Engineer: How does a small protein hold on to a site where greasy side chains lie among charged and polar ones, and burying a charge without a partner is costly? The target is a NUDIX hydrolase from Pleomorphomonadaceae.

Target sequence: MPWASSTGLRWRPWSPRTPATPSRPSTRCSTEPMPSRSIVRQPRVGVSVGVWRGGEVLLVERSGDPSGGLWSFPGGHLEWGEGLEDAARREVFEETGLRITIAGVPLVHEVILTGGDGDTFRHYVLIVFAATAAANAEPVAASDALSARFVPMSELGGLSLTPKLAEFIDRTKALAEG

Starting minibinder, 70 residues: PEEVSDEELERFLDEESPELIEAIAYAAYEKNGGLGKGSANPFVDSDPNYSEAYVTKEEYKEALKEWLSQ

Here is the predicted structure of the unmutated complex.
């Protein structure tokens, strides 16, 4: 079925609500760039990428401990004005040197950290992509990654993984295969 | 070993990967008995798409200090 070339889709027109009062007058006072990130309370958006080479998944080490540390997907923060897929490709490249192909629809993970006074001090929405790399891809750790490896599924039990990573490994494998 | 300052905490939270940020929160939660919502560790045994835990900023700083000293 030649979906990509079709113009046969028909959307019902969205109807605006009854028009309200006139728009607000323009203000000269600027919409300044946001101050330091720590001042404005808003959810942060990040990306995390399950990159597959055959049956092996790309993991990066986040620890300085020579006895081993925590392993996670490559990933990081979405920058202002950056598209989500661009952020995923940028983070994987910055941390591992690899170029990737995004696969399927991303998954969502939300983290809310709330202090003892009931004050939330960190709120993340993490967009978790599946992707593939070339069969001969070899990562080189950089940026905030200490190590980068394609890890066979049979070796995952020997690593300390960040929370919930095992579930996202399975889910991104399915997406990368599909 | 020095205390983690508010400025150091904010830099860590702004610059490090969200997965590492969550892992430090998990360590803080476990060390301090947790203030989680239910019968299980909210970072491991609950909804795989969602984590919510009460971890004070000071508890977070303690766990971060331990991480940085490894």
């Amino acid at each position: 079925m030649p979906w990509a070339s079709s113009t046969g889709l028909r959307w019902r027109p969205w109807s605006p609500r009854t028009p309200a009062t006139p728009s607000r007058p323009s203000t000269r006072c600027s919409t300044e760039p946001m101050p330091s990130r720590s001042i404005v309370r808003q959810p942060r958006v990040g990306v995390s990428v399950g990159v597959w080479r055959g049956g092996e998944v790309l993991l990066v080490e986040r620890s300085g401990d020579p006895s081993g540390g925590l392993w996670s997907f490559p990933g990081g923060h979405l920058e202002w004005g950056e598209g989500l897929e661009d952020a995923a490709r940028r983070e994987v490249f910055e941390e591992t040197g690899l170029r990737i192909t995004i696969a399927g629809v991303p998954l969502v993970h939300e983290v809310i950290l709330t202090g003892g006074d009931g004050d939330t001090f960190r709120h993340y929405v993490l967009i978790v992509f599946a992707a593939t790399a070339a069969a001969n891809a070899e990562p080189v750790a950089a940026s905030d990654a200490l190590s980068a490896r394609f890890v066979p599924m049979s070796e995952l039990g020997g690593l300390s993984l960040t929370p919930k990573l095992a579930e996202f490994i399975d889910r991104t494998k399915a997406l990368a295969e599909g | 070993p020095e205390e983690v300052s508010d400025e150091e905490l904010e830099r860590f939270l702004d610059e490090e990967s969200p997965e590492l940020i969550e892992a430090i929160a998990y360590a803080a939660y476990e060390k301090n008995g947790g203030l989680g919502k239910g019968s299980a560790n909210p970072f491991v045994d609950s909804d795989p798409n969602y984590s919510e835990a009460y971890v004070t900023k000071e508890e977070y700083k303690e766990a971060l200090k331990e991480w940085l000293s490894q």

Analyst: All structures and binding effects here are computed predictions, with no measurements behind them. The binder initially meets the target with three helices and the long loop before helix 3.

Engineer: What comes of S17P/I21V in the first round?

Analyst: The model finds it more likely to bind, so it becomes the baseline. In the loop before helix 2, S17 only grazes target R62 and G75, while P17 rests against R62. V21, within the helix, keeps isoleucine's contact with target Y124. Proline may steady the turn, though neither mutation is tested alone.

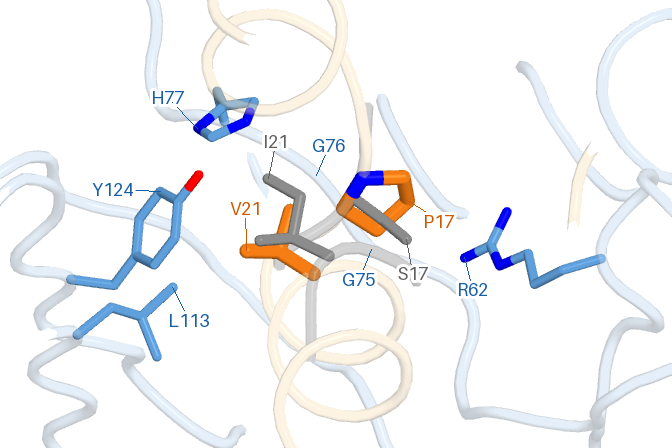
S17P/I21V near target R62, G75 and Y124, with old side chains gray, new ones orange and target residues blue. Each close-up shows one of several predicted models, with close polar atoms joined by dashes; only those that persist from model to model count as bonds in the text.

Engineer: And Y60E, in helix 3?

Analyst: Much less likely to bind, by the model. Y60 lies against target L113 and F121, and with glutamate the binder has no reliable placement. This hydrophobic patch probably cannot accept a charge in place of a ring. The baseline stands.

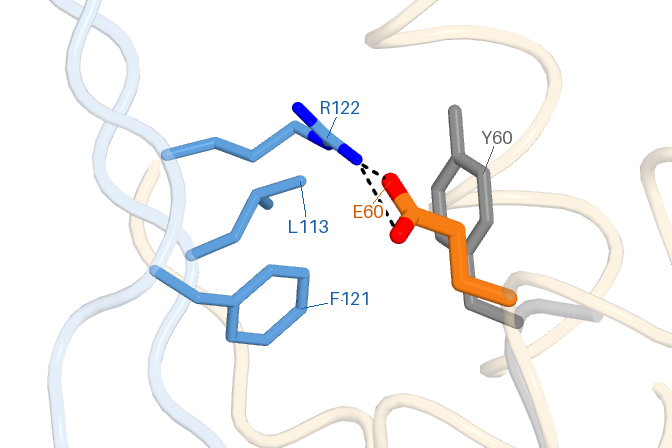
Y60E beside target L113, F121 and R122.

Engineer: What about E16A/S46D/Y60F?

Analyst: Predicted binding becomes more likely, and all three carry forward. F60 still meets target L113 and F121, suggesting that the hydroxyl is dispensable. In the loops, A16 keeps the backbone hydrogen bond to target H77, while D46 gives up serine's bond to target K164. The contacts don't reveal which mutation helps.

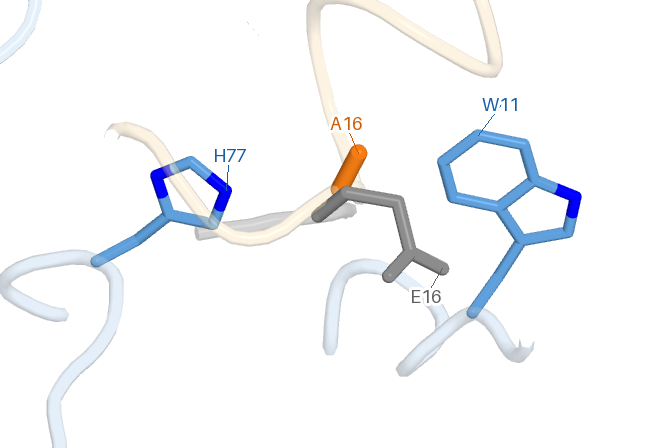
E16A with target W11 and H77.

Engineer: How does the loop pair P17W/P48D fare?

Analyst: The model makes it far less likely to bind, and it is dropped. P17 had leaned on target R62, and P48 on target L107 and E167, with a backbone bond to H109. No dependable pose remains. Losing the prolines may loosen the loops, but the added bulk or charge could also matter.

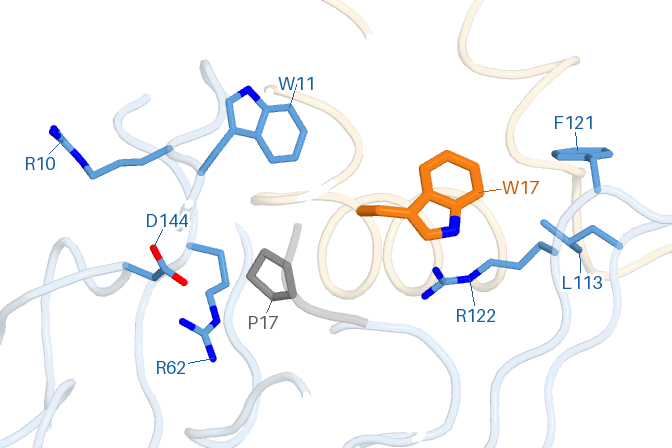
P17W laid onto the earlier pose, near target R10, W11 and R62.

Engineer: What does E22R do in helix 2?

Analyst: It leaves the design much less likely to bind, by the model, so E22 stays. That glutamate hydrogen-bonds to target H109 and sits against V111 and P163; the arginine variant cannot be placed with confidence. A longer, positive side chain plausibly loses the histidine bond and suits nearby target K164 poorly.

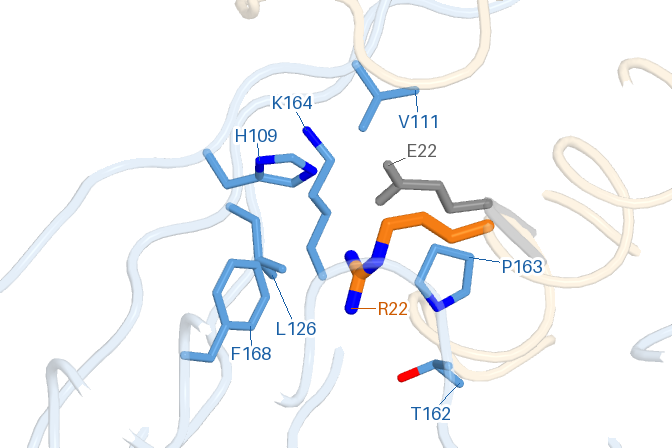
E22R laid onto the earlier pose, among target H109, V111, P163 and K164.

Engineer: And E52Y, in the long loop?

Analyst: Binding is far less likely in the model, and the baseline holds. E52 touches target I112, and with tyrosine no convincing complex forms. A ring might seem a good neighbor for isoleucine, so that contact doesn't explain the loss.

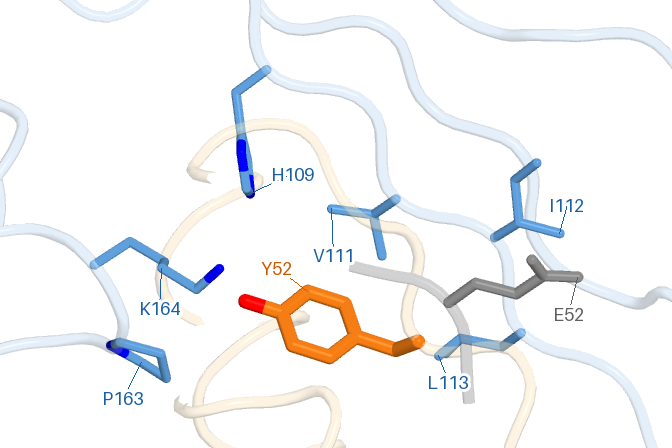
E52Y laid onto the earlier pose, near target V111, I112 and L113.

Engineer: What happens with E19N/E22W, both in helix 2?

Analyst: This pair is predicted to be much less likely to bind and is set aside. E19 had hydrogen-bonded to target S48 amid S72, L126, T162 and F168, while E22 bonded to target H109. The variant's placement is uncertain. Removing both carboxylates may strip the helix of its polar anchors, though their shares can't be separated.

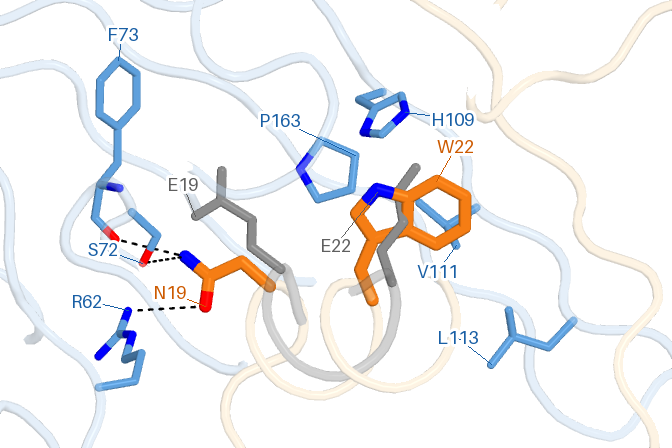
E19N/E22W with target S72, H109, V111 and P163.

Engineer: How about A16W/E22W/Y54L?

Analyst: Far less likely to bind, the model says, so none is kept. In the baseline, A16 bonds through its backbone to target H77, E22 bonds to target H109, and loop residue Y54 rests on target T114. No trustworthy pose replaces that arrangement. E22W recurs here, making it a suspect, but it is never isolated.

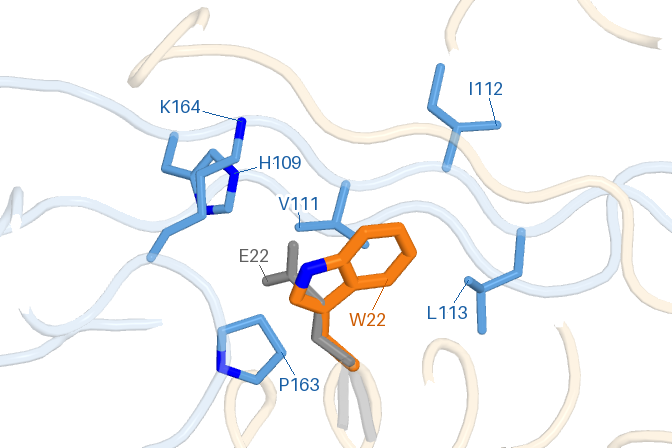
E22W near target H109, V111 and P163.

Engineer: What follows from E15A/D45H?

Analyst: The modelled chance of binding falls sharply, leaving the baseline unchanged. E15 in helix 1 had lain against target W14, and loop residue D45 formed a salt bridge with target K164. The variant has no clear pose. Alanine offers less surface and histidine lacks the negative charge, so either could contribute.

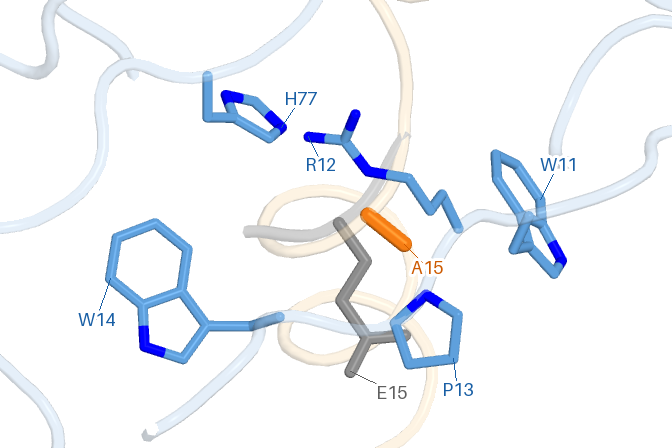
E15A laid onto the earlier pose, beside target W11, W14 and H77.

Engineer: And E10L/F43I?

Analyst: Less likely to bind, by the model, and not retained. In helix 1, E10 only skims target R37 and S38 in this baseline, and L10 finds no lasting partner. Loop residue F43 brushes target L113, P163 and K164, whereas I43 brushes only K164. Such faint contacts explain little.

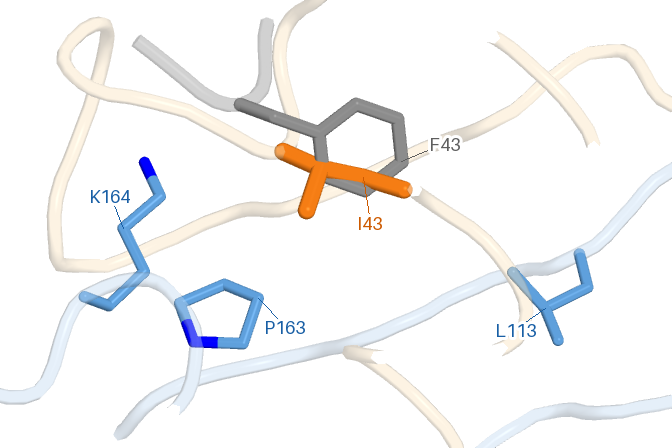
F43I with target L113, P163 and K164.

Engineer: Where does V55S/W67Y lead?

Analyst: To a design the model considers more likely to bind, which becomes the baseline. The binder shifts, and the backbone pairing of its loop position 55 moves from target T114 to D117. In helix 3, W67 had met target W3, S63 and L70, while Y67 just grazes target L9. Binder E10 gains a backbone bond to target R122, as S51 and A53 lose theirs to target I112. The benefit may lie in the overall repositioning.

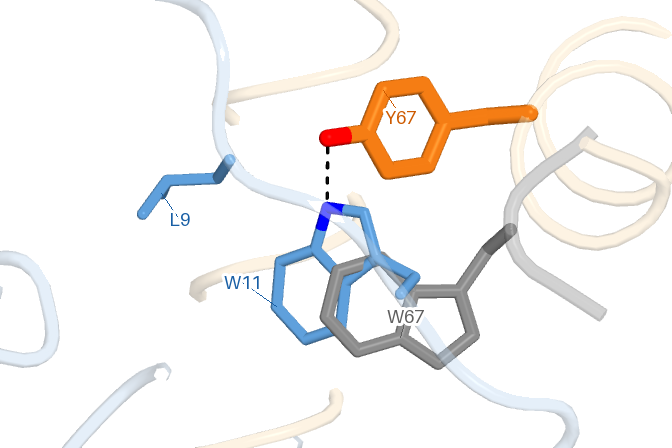
W67Y near target L9 and W11, with the old binder laid onto the new pose.

Engineer: What about P17D/E19V?

Analyst: By the model, it is much less likely to bind, and both are discarded. P17, now against target W14, loses its rigid ring, and valine cannot reproduce E19's side-chain bond to target S48. Either loss might explain why no reliable pose emerges.

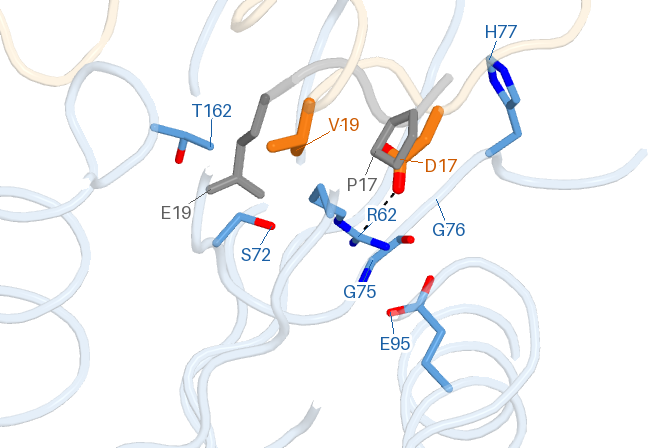
P17D/E19V among target R62, S72, H77 and T162.

Engineer: How does P1Q/N49D turn out?

Analyst: Binding is predicted to be more likely, so both join the baseline. Position 1 has no stable target contact before or after, and in the long loop D49 loses N49's slight touch on target I112 and T114. The pose shifts, with binder D47 gaining a salt bridge to target K164 and P18 reaching target G76. Any benefit seems indirect.

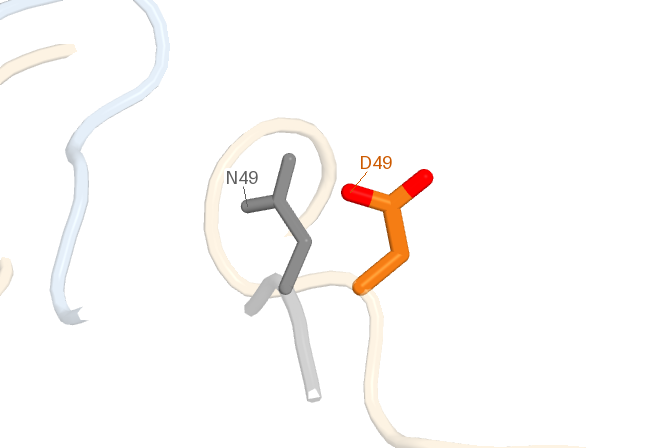
N49D with the old binder laid onto the new pose and no target residue close enough to draw.

Engineer: And K57A, in helix 3?

Analyst: More likely to bind in the model, and it carries forward. Alanine keeps the backbone bond to target D117 and the packing against D119 and F121, but loses lysine's salt bridge to D119. As the pose shifts, binder E58 no longer lies near the like-charged target D117, and P17 returns to target R62. A small side chain may allow a fit worth more than the salt bridge.

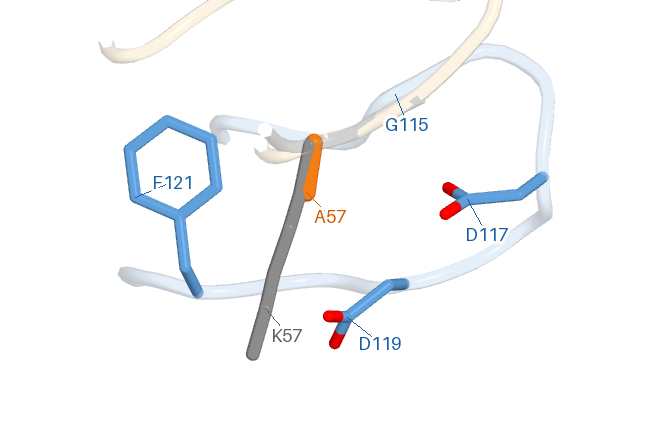
K57A near target D117, D119 and F121, with the old binder laid onto the new pose.

Engineer: What does P17L/E19F/L68D give?

Analyst: A design far less likely to bind, by the model, so the baseline stays. P17 had rested on target R62, E19 bonded to target S48, and L68 in helix 3 lightly touched target W11. The variant finds no credible placement. As with the other changes at 17 and 19, lost rigidity or hydrogen bonding is a plausible cause.

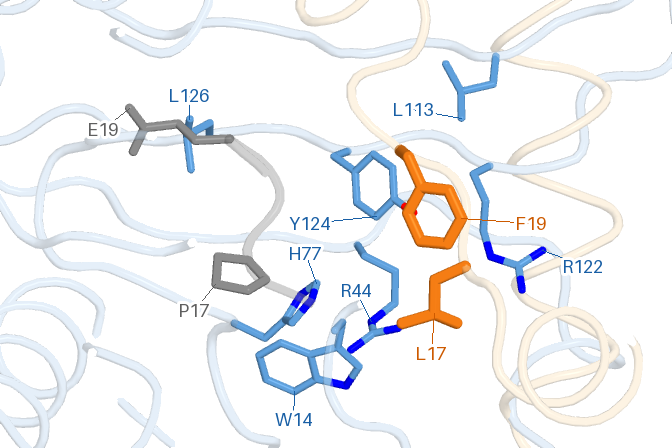
P17L/E19F laid onto the earlier pose, near target H77, Y124 and L126.

Engineer: And E52L/A57V?

Analyst: The model rates it less likely to bind, and neither is adopted. Position 52 has no steady partner either way, and V57 keeps alanine's contacts with target D117, D119 and F121. However, binder S55 loses its backbone pairing with target G116. Branched valine may nudge the loop, though E52L could share the responsibility.

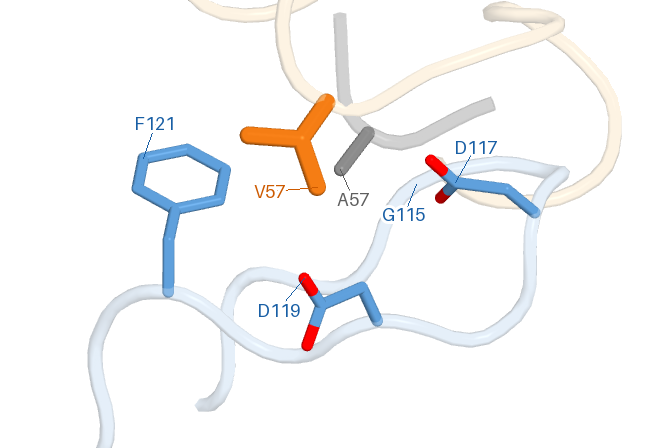
A57V beside target G115, D117, D119 and F121.

Engineer: Which design is best overall?

Analyst: The one carrying P1Q/E16A/S17P/I21V/S46D/N49D/V55S/K57A/Y60F/W67Y. By the model, it is far more likely to bind than the start, and its interface is confidently predicted.

Its sequence: QEEVSDEELERFLDEAPPELVEAIAYAAYEKNGGLGKGSANPFVDDDPDYSEAYSTAEEFKEALKEYLSQ

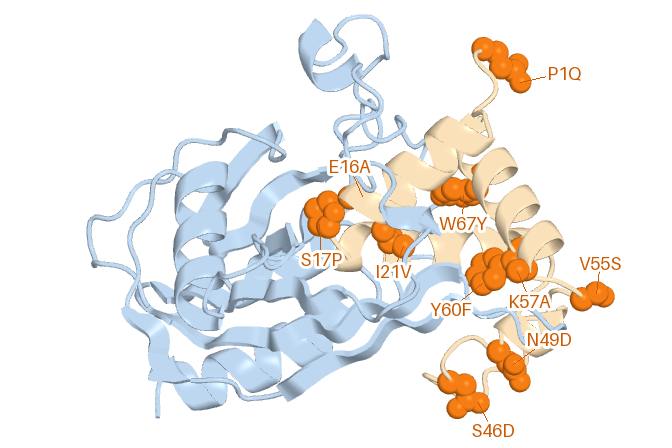
The whole final complex, with the target pale blue, the binder pale orange and side chains that differ from the start as orange spheres.

Engineer: So what does this target want from a binder?

Analyst: The predictions favor a proline-led entry into helix 2, with binder P17 on target R62 and P18 against target H77, Y124 and L126. They favor glutamates at binder 19 and 22, bonding to target S48 and H109, although only 22 is changed alone. Helix 1 adds L13 against target F121 and the acidic E10 and D14 against target R122.

Further along, they favor binder 54 and 55 pairing through the backbone with the target's G116 and D117 loop, a small alanine at 57, and an aromatic ring at 60 against target L113 and F121. Binder D47 supplies a negative charge for target K164.

They disfavor arginine at binder 22, glutamate at 60 and tyrosine at 52. Replacing P17 or E19 also looks risky, though that evidence comes entirely from combined mutations.